# Nanobody replacements against a Parcubacteria HicA family toxin

Target, a type II toxin-antitoxin system HicA family toxin from the Parcubacteria group: MPEEDKIQRKELWRSLNNVRQGDWEKAGKRLGLDVFRYYGKGDHYVIRDPAYPDPSDYRGLITTVDKALNKISNQKIFKQILNCGIPEDNIWRALKMLK

Starting nanobody (VHH): QVKLEESGGGLVQAGGSLRLSCAASGRIPDIYRMGWFRQTPGKERELVAAISWYNDITHYADSVKGRFTISRDNAKSTVYLQMNSLKPEDTAVYYCAAWRFGDKGLYWGPGTQVTVSS

Predicted structure:
């Protein structure tokens, strides 16, 4: 990775505090992941591996996306999606933070 | 779209080895992960092994760890499953699968039978 791109990625990483719940919903769908909205105590979304279509199957859970997000929680969500084998730059593009 | 074609299934004695191949064609850049599922009659398909198309992340079911190895050859758009120390309980139809970007589910191959005799 060129040095200029490494600097840009560090800046994107620091700016994850700006990512909201709806941005993750759209990014998850753009990435081909299963996204469900759960109402009730603590309205949230769940992002799941489509290999496990049964929503009760714990093996399919990638992450939860709560309404109250900050940089640390957004960075955790990002890392959990990376762990599915999705390339970093595809996640940035799905978030509309990279062209 | 993506089309998947499996090969390498068959009959093998317990303790033996078999190598499955899955060639992908079509819109390959949409794929980020490929893998193998297996299914026995009356049961749901279970993930056996998966490999990321773009990095070194792999996943194995506990029942096959240490015996099966997944690998890929991006130039041939192909994934392989090396199955060693085969047991009768490995008998199943093995399906190649691909995870893709977008809002659709997985792509599936037609499946290949693996039968392990005692």
């Amino acid at each position: 990775m060129p040095e200029e791109d490494k600097i840009q990625r560090k800046e994107l990483w620091r700016s994850l505090n700006n990512v909201r719940q709806g941005d993750w919903e759209k990014a998850g769908k753009r990435l081909g992941l299963d996204v469900f909205r759960y109402y009730g105590k603590g309205d949230h979304y769940v992002i799941r591996d489509p290999a496990y279509p049964d929503p009760s199957d714990y093996r399919g859970l990638i992450t939860t996306v709560d309404k109250a997000l900050n940089k640390i929680s957004n960075q955790k969500i990002f890392k959990q999606i990376l762990n599915c084998g999705i390339p970093e730059d595809n996640i940035w593009r799905a978030l509309k933070m990279l062209k | 779209q993506v089309k998947l074609e499996e090969s390498g299934g068959g009959l093998v004695q317990a303790g033996g080895s078999l190598r499955l191949s899955c060639a992908a064609s079509g819109r390959i850049p949409d794929i980020y992960r490929m893998g193998w599922f297996r299914q026995t009659p009356g049961k749901e398909r279970e993930l056996v092994a998966a490999i990321s198309w773009y990095n070194d992340i792999t996943h194995y079911a506990d029942s096959v760890k240490g015996r099966f190895t997944i690998s890929r050859d991006n130039a041939k758009s192909t994934v392989y499953l090396q199955m060693n120390s085969l047991k009768p309980e490995d008998t199943a139809v093995y399906y190649c699968a691909a995870w893709r970007f977008g809002d659709k589910g997985l792509y599936w191959g037609p499946g290949t039978q693996v039968t392990v005799s005692s």

The site took in helical target residues R30, L31, R59, L82 to C84 and N90, strand residue D34, and loop residues G32, L33, D49 to P53, D57 and G85 to P87. Numbering runs sequentially along each chain and follows no antibody scheme.

All structures and effects described here came from computed models of the interface, and none was measured in an experiment. Each mutant was made from, and compared with, the best design up to that point, called the parent.

## R100A

R100, in the nanobody's CDR3, only grazed target L31 and G32. Replacing it with alanine was predicted to destabilize the complex greatly, and no reliable binding mode emerged. Such light contacts do not explain the loss, though the arginine may have supported the loop's shape.

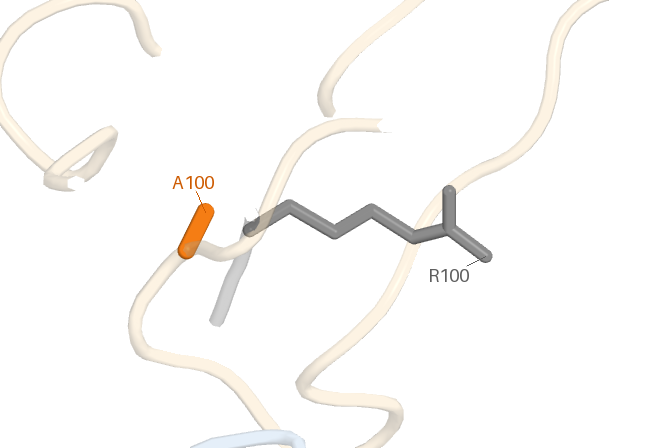
R100A, with the old side chain gray and the new one orange; target residues are blue in these close-ups, but none lies near enough to be drawn here. Here and below, any dashes link polar atoms that lie close in one sampled model; the text counts only contacts that most of the models share.

## F101N

CDR3 residue F101 lay against target L31, P87 and N90. The asparagine mutant was far less likely to bind, by the model, and could not be placed with confidence. A small polar amide was probably a poor cover for the nonpolar leucine and proline.

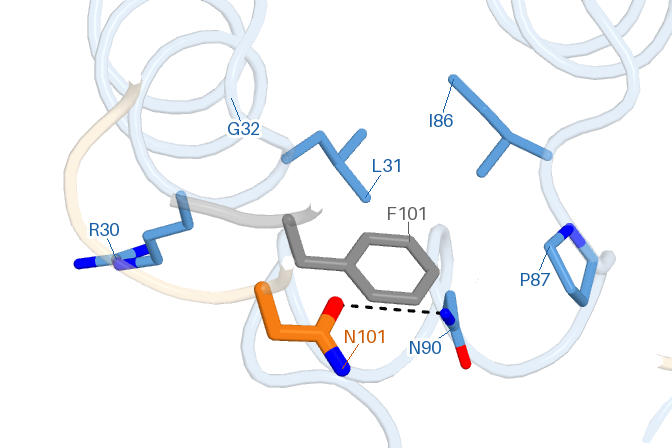
F101N, with target L31, I86, P87 and N90.

## N55L

In CDR2, N55 made only marginal contact with target G85. Leucine here gave a better predicted binder, which became the parent. L55 packed against G85. Glycine leaves its backbone exposed, and a nonpolar side chain could plausibly cover it at less cost than an amide that prefers water.

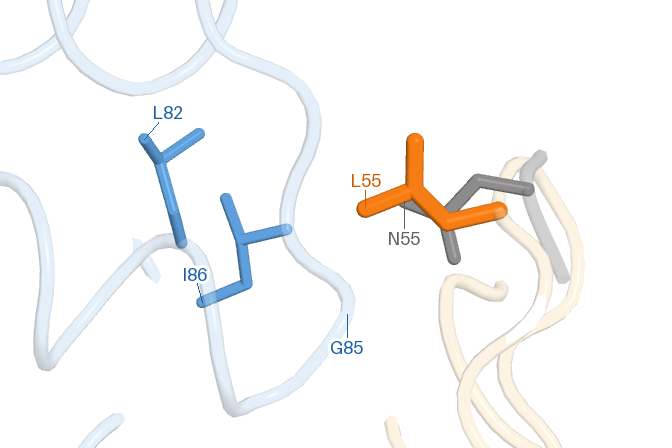
N55L, with target L82, G85 and I86.

## L55Y, G102Y and L106R

L55 rested on target G85. In CDR3, G102 made backbone-to-backbone hydrogen bonds with target R30 and G32, and L106 packed against target P50 and A51. Together, the three replacements made a much poorer predicted binder with no dependable pose. Added bulk or a charge on the nonpolar P50 and A51 surface may have been responsible, but the effects could not be separated.

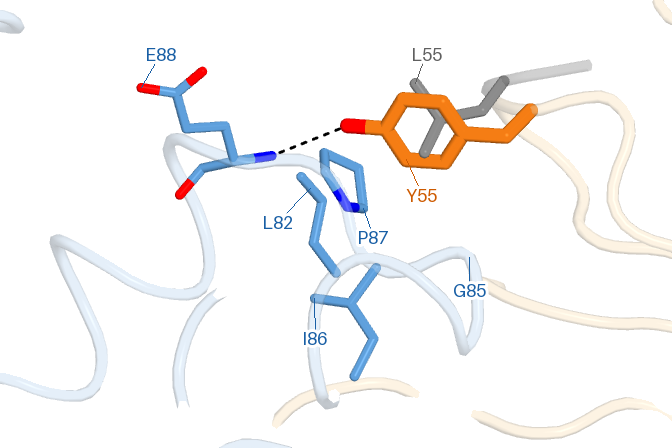
L55Y, with target L82, G85, I86 and P87.

## R33Y

CDR1 residue R33 formed a salt bridge with target D49. Tyrosine was predicted to destabilize the complex severely, and the model found no convincing arrangement. The replacement removed a positive charge near an aspartate and put a rigid ring in place of a flexible chain, either of which could have mattered.

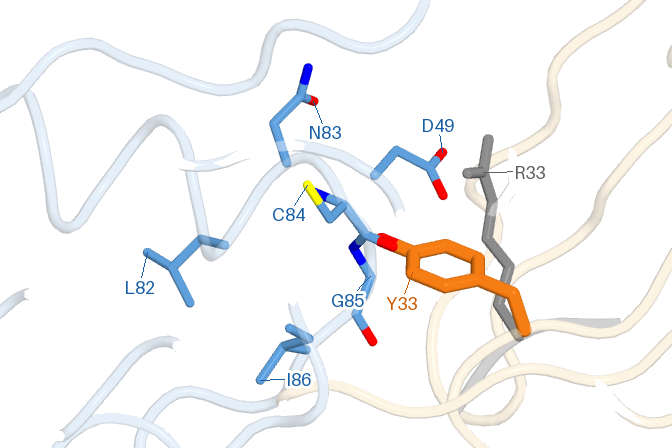
R33Y laid onto the parent's pose, with target D49, C84 and G85.

## F101E

In this parent, F101 contacted target L31, I86, P87 and N90. With glutamate, the nanobody was much less likely to bind, by the model, and its position was uncertain. As with asparagine, the likely problem was a polar group on a largely hydrophobic patch, here with the added cost of burying a charge.

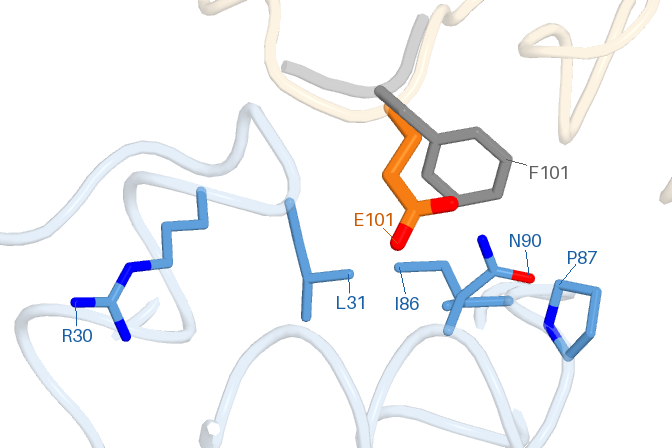
F101E laid onto the parent's pose, with target L31, I86, P87 and N90.

## Y32L, S52R and F101Y

Nanobody Y32 in CDR1 packed against target I86, S52 in CDR2 against target G85, and F101 against the patch around target L31. The triple mutant was a far poorer predicted binder and had no trustworthy pose. Arginine may have crowded the space that serine occupied, and both aromatic contacts changed as well, so no single cause stood out.

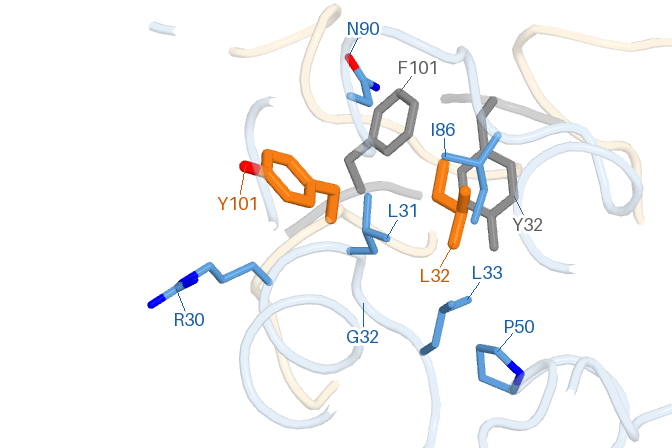
F101Y and Y32L, with target L31, P50, I86 and N90.

## F101M and K104L

F101 still covered target L31, I86, P87 and N90, while K104 in CDR3 just brushed target G32 and D34. This pair was predicted to destabilize the complex strongly, leaving no clear binding mode. Methionine kept position 101 nonpolar, so the loss of a positive charge near D34 was a plausible cause, although neither replacement was tested alone.

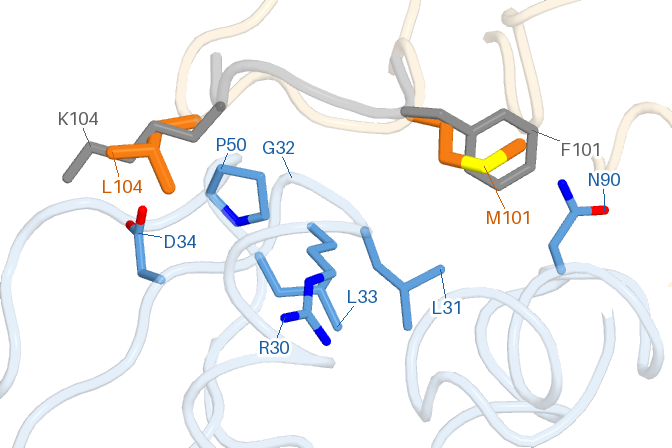
F101M and K104L laid onto the parent's pose, with target L31, G32, D34 and N90.

## F101L, D103N and K104R

These CDR3 replacements involved F101 on its hydrophobic patch, D103 at the fringe of target G32, and K104 loosely beside target G32 and D34. The mutant was more likely to bind, by the model, and all three were carried forward.

R104 packed against target D34 and formed a salt bridge with it. L101 kept only the contact with N90, and N103 lightly touched L31 and G32. Elsewhere, nanobody Y32 and W99 gained packing with target C84 and D49, respectively, and G102 exchanged its backbone bond to target R30 for one to L31. Nanobody L47 lost contact with target Y52, as did nanobody S52 with target G85.

Arginine's longer reach and broad guanidinium group offered a likely explanation, perhaps helped by removing the neighboring negative charge, but the gain belonged to the set. It also showed that position 101 did not have to be aromatic.

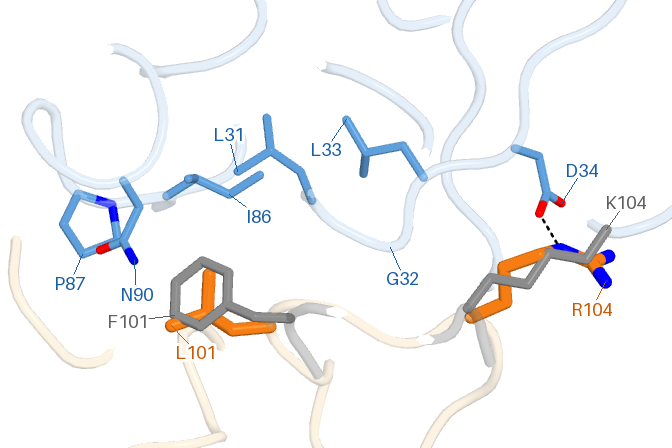
F101L and K104R, with target L31, D34, P87 and N90.

## Y32W and G105R

Nanobody Y32 now lay along target C84, G85 and I86, while G105 in CDR3 scarcely reached target P50. Enlarging both gave a much poorer predicted binder that the model could not position reliably. Tryptophan may have been too large for the tyrosine's place, or arginine may have disturbed CDR3.

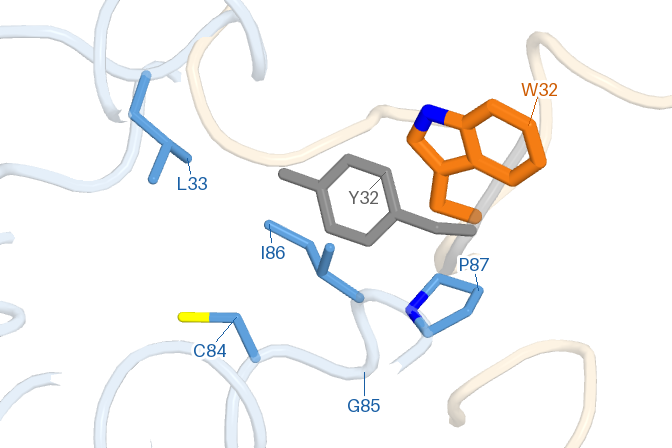
Y32W laid onto the parent's pose, with target C84, G85 and I86.

## R104Y

R104 packed against target D34 and paired with its charge. The tyrosine mutant was far less likely to bind, by the model. Y104 settled on target G32 instead, and nanobody W99 lost its packing against target D49. A neutral ring could not replace the salt bridge, which probably helped hold this part of CDR3 in place.

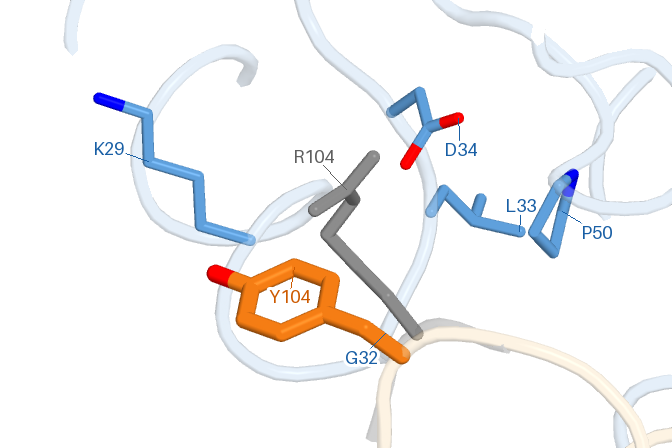
R104Y, with target G32, D34 and P50.

## R33K and G105D

Nanobody R33 still had its salt bridge to target D49, and G105 sat at the edge of target P50. The two replacements were predicted to stabilize the complex, and this mutant became the parent.

K33 gave up the salt bridge, instead packing against target C84 and hydrogen bonding to its backbone. D105 made no lasting contact with the target. Nanobody H59 gained a hydrogen bond to the backbone of target N83, while nanobody Y32 lost its packing against C84. Carbonyls at the end of a helix are good partners for donors such as lysine, which may explain the gain, although D105 could have contributed indirectly. The bridge to D49 was evidently dispensable, so R33Y more likely failed through its shape or lack of charge.

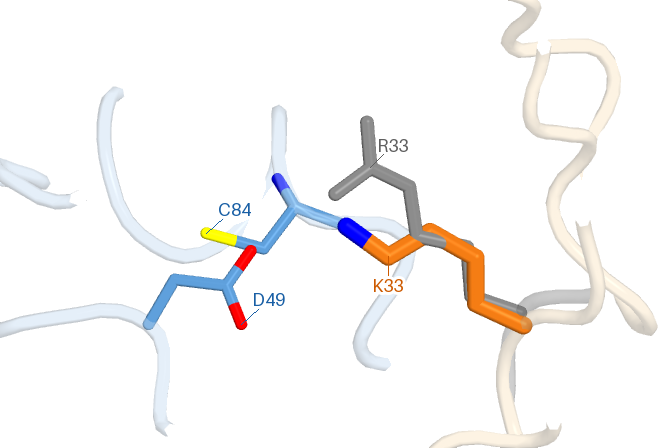
R33K, with target D49 and C84.

## G102E

The backbone of G102 was hydrogen bonded to that of target L31. Glutamate was predicted to destabilize the complex markedly, and no credible pose remained. It may have brought a negative charge too close to the target's backbone carbonyls and the nonpolar L31 side chain.

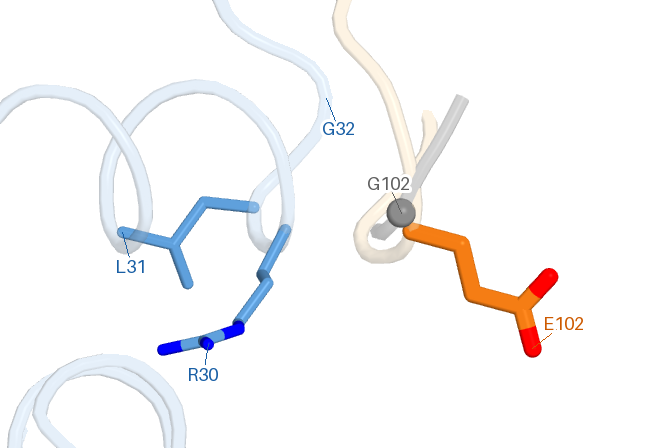
G102E laid onto the parent's pose, with target R30, L31 and G32.

## R104K

In this parent, R104 packed against target D34 and P50 and kept its salt bridge to D34. Returning to lysine produced a far poorer predicted binder with no well-defined pose. Charge alone therefore seemed insufficient, with arginine's reach and flat packing surface also counting. Earlier parents had bound in the model with lysine, so this dependence may have arisen with the intervening replacements.

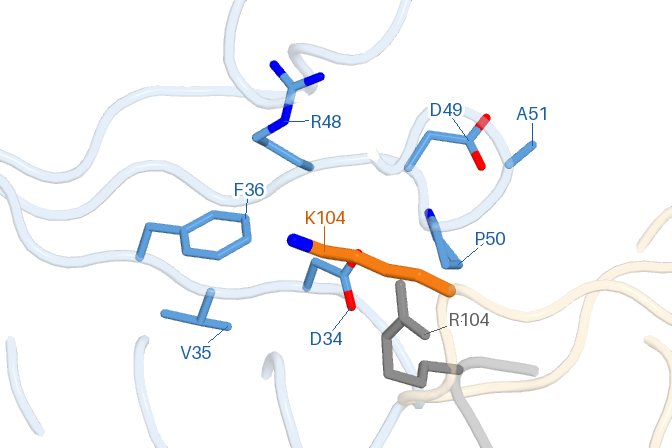
R104K laid onto the parent's pose, with target D34, D49 and P50.

## H59T, G102Y and L106M

Nanobody H59 in CDR2 hydrogen bonded to the backbone of target N83, G102 bonded to the backbone of target L31, and L106 covered target P50 and A51. The triple mutant was about as likely to bind as the parent, by the model, and was not carried forward.

Y102 preserved the backbone bond, packed against L31 and N90, and hydrogen bonded to N90. However, T59 had no steady target contact, M106 retained only A51, and R104 shifted its packing from target D34 to G32. Gains and losses may have cancelled. Position 102 could thus accept a large side chain in this setting, so bulk alone was unlikely to explain the glutamate result.

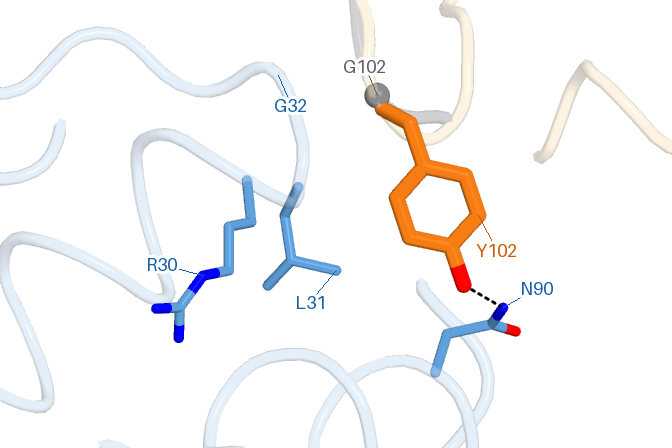
G102Y, with target R30, L31, G32 and N90.

## I57M, G102P and R104K

Nanobody I57 in CDR2 rested against target N83, G102 supplied the backbone bond to target L31, and R104 engaged target D34 and P50. The combination was predicted to destabilize the complex heavily and yielded no reliable structure. R104K had already been very damaging alone. Proline, which lacks an amide hydrogen and restricts the backbone, may have added to the harm, while the effect of methionine remained unknown.

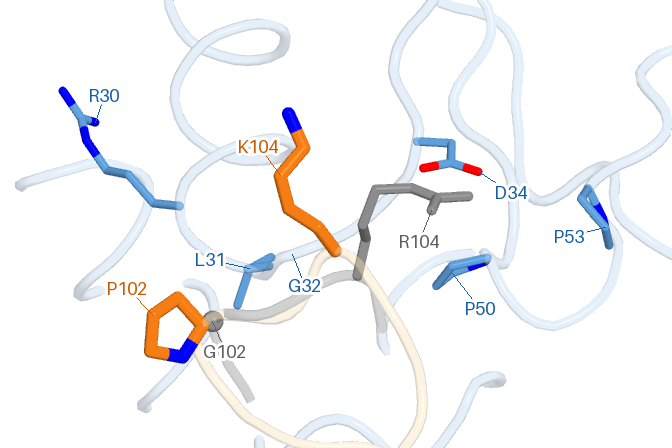
R104K and G102P, with target L31, G32, D34 and P50.

## The resulting design

The best design overall carried R33K, N55L, F101L, D103N, K104R and G105D: QVKLEESGGGLVQAGGSLRLSCAASGRIPDIYKMGWFRQTPGKERELVAAISWYLDITHYADSVKGRFTISRDNAKSTVYLQMNSLKPEDTAVYYCAAWRLGNRDLYWGPGTQVTVSS

It was a far better predicted binder than the starting nanobody, and its interface was modelled with confidence. One possible weakness remained untested: framework residue E44 lay near the like charge of target D57.

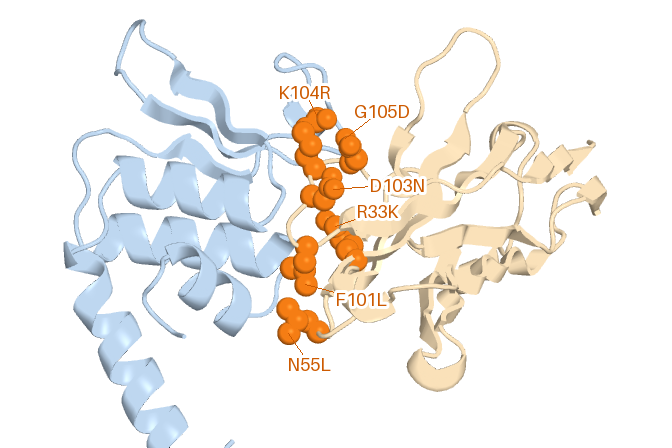
The final complex, with the target pale blue, the nanobody pale orange and the side chains that differ from the start as orange spheres.

## What the predictions favored

Along target N83 to P87, the predictions favored nonpolar and aromatic packing from nanobody Y32, Y54, L55 and I57, with K33 and H59 hydrogen bonding to the target backbone. Of these, only leucine at 55 was shown to help on its own. Around target D49 to A51, nanobody W99 and L106 provided hydrophobic cover, and W99 also hydrogen bonded to D49.

Across the rest of CDR3, the favored pattern was arginine at 104 against target D34, a nonpolar residue such as leucine at 101 beside target N90, and glycine or possibly tyrosine at 102 to keep the backbone bond to target L31. R100 was worth keeping despite its slight contact.

The predictions argued against alanine at 100, asparagine or glutamate at 101, glutamate at 102, tyrosine at 33, and tyrosine or even lysine in place of R104. Replacements at 32, arginine at 52, 105 or 106, and proline at 102 appeared only in unfavorable combinations, so the case against each was weaker.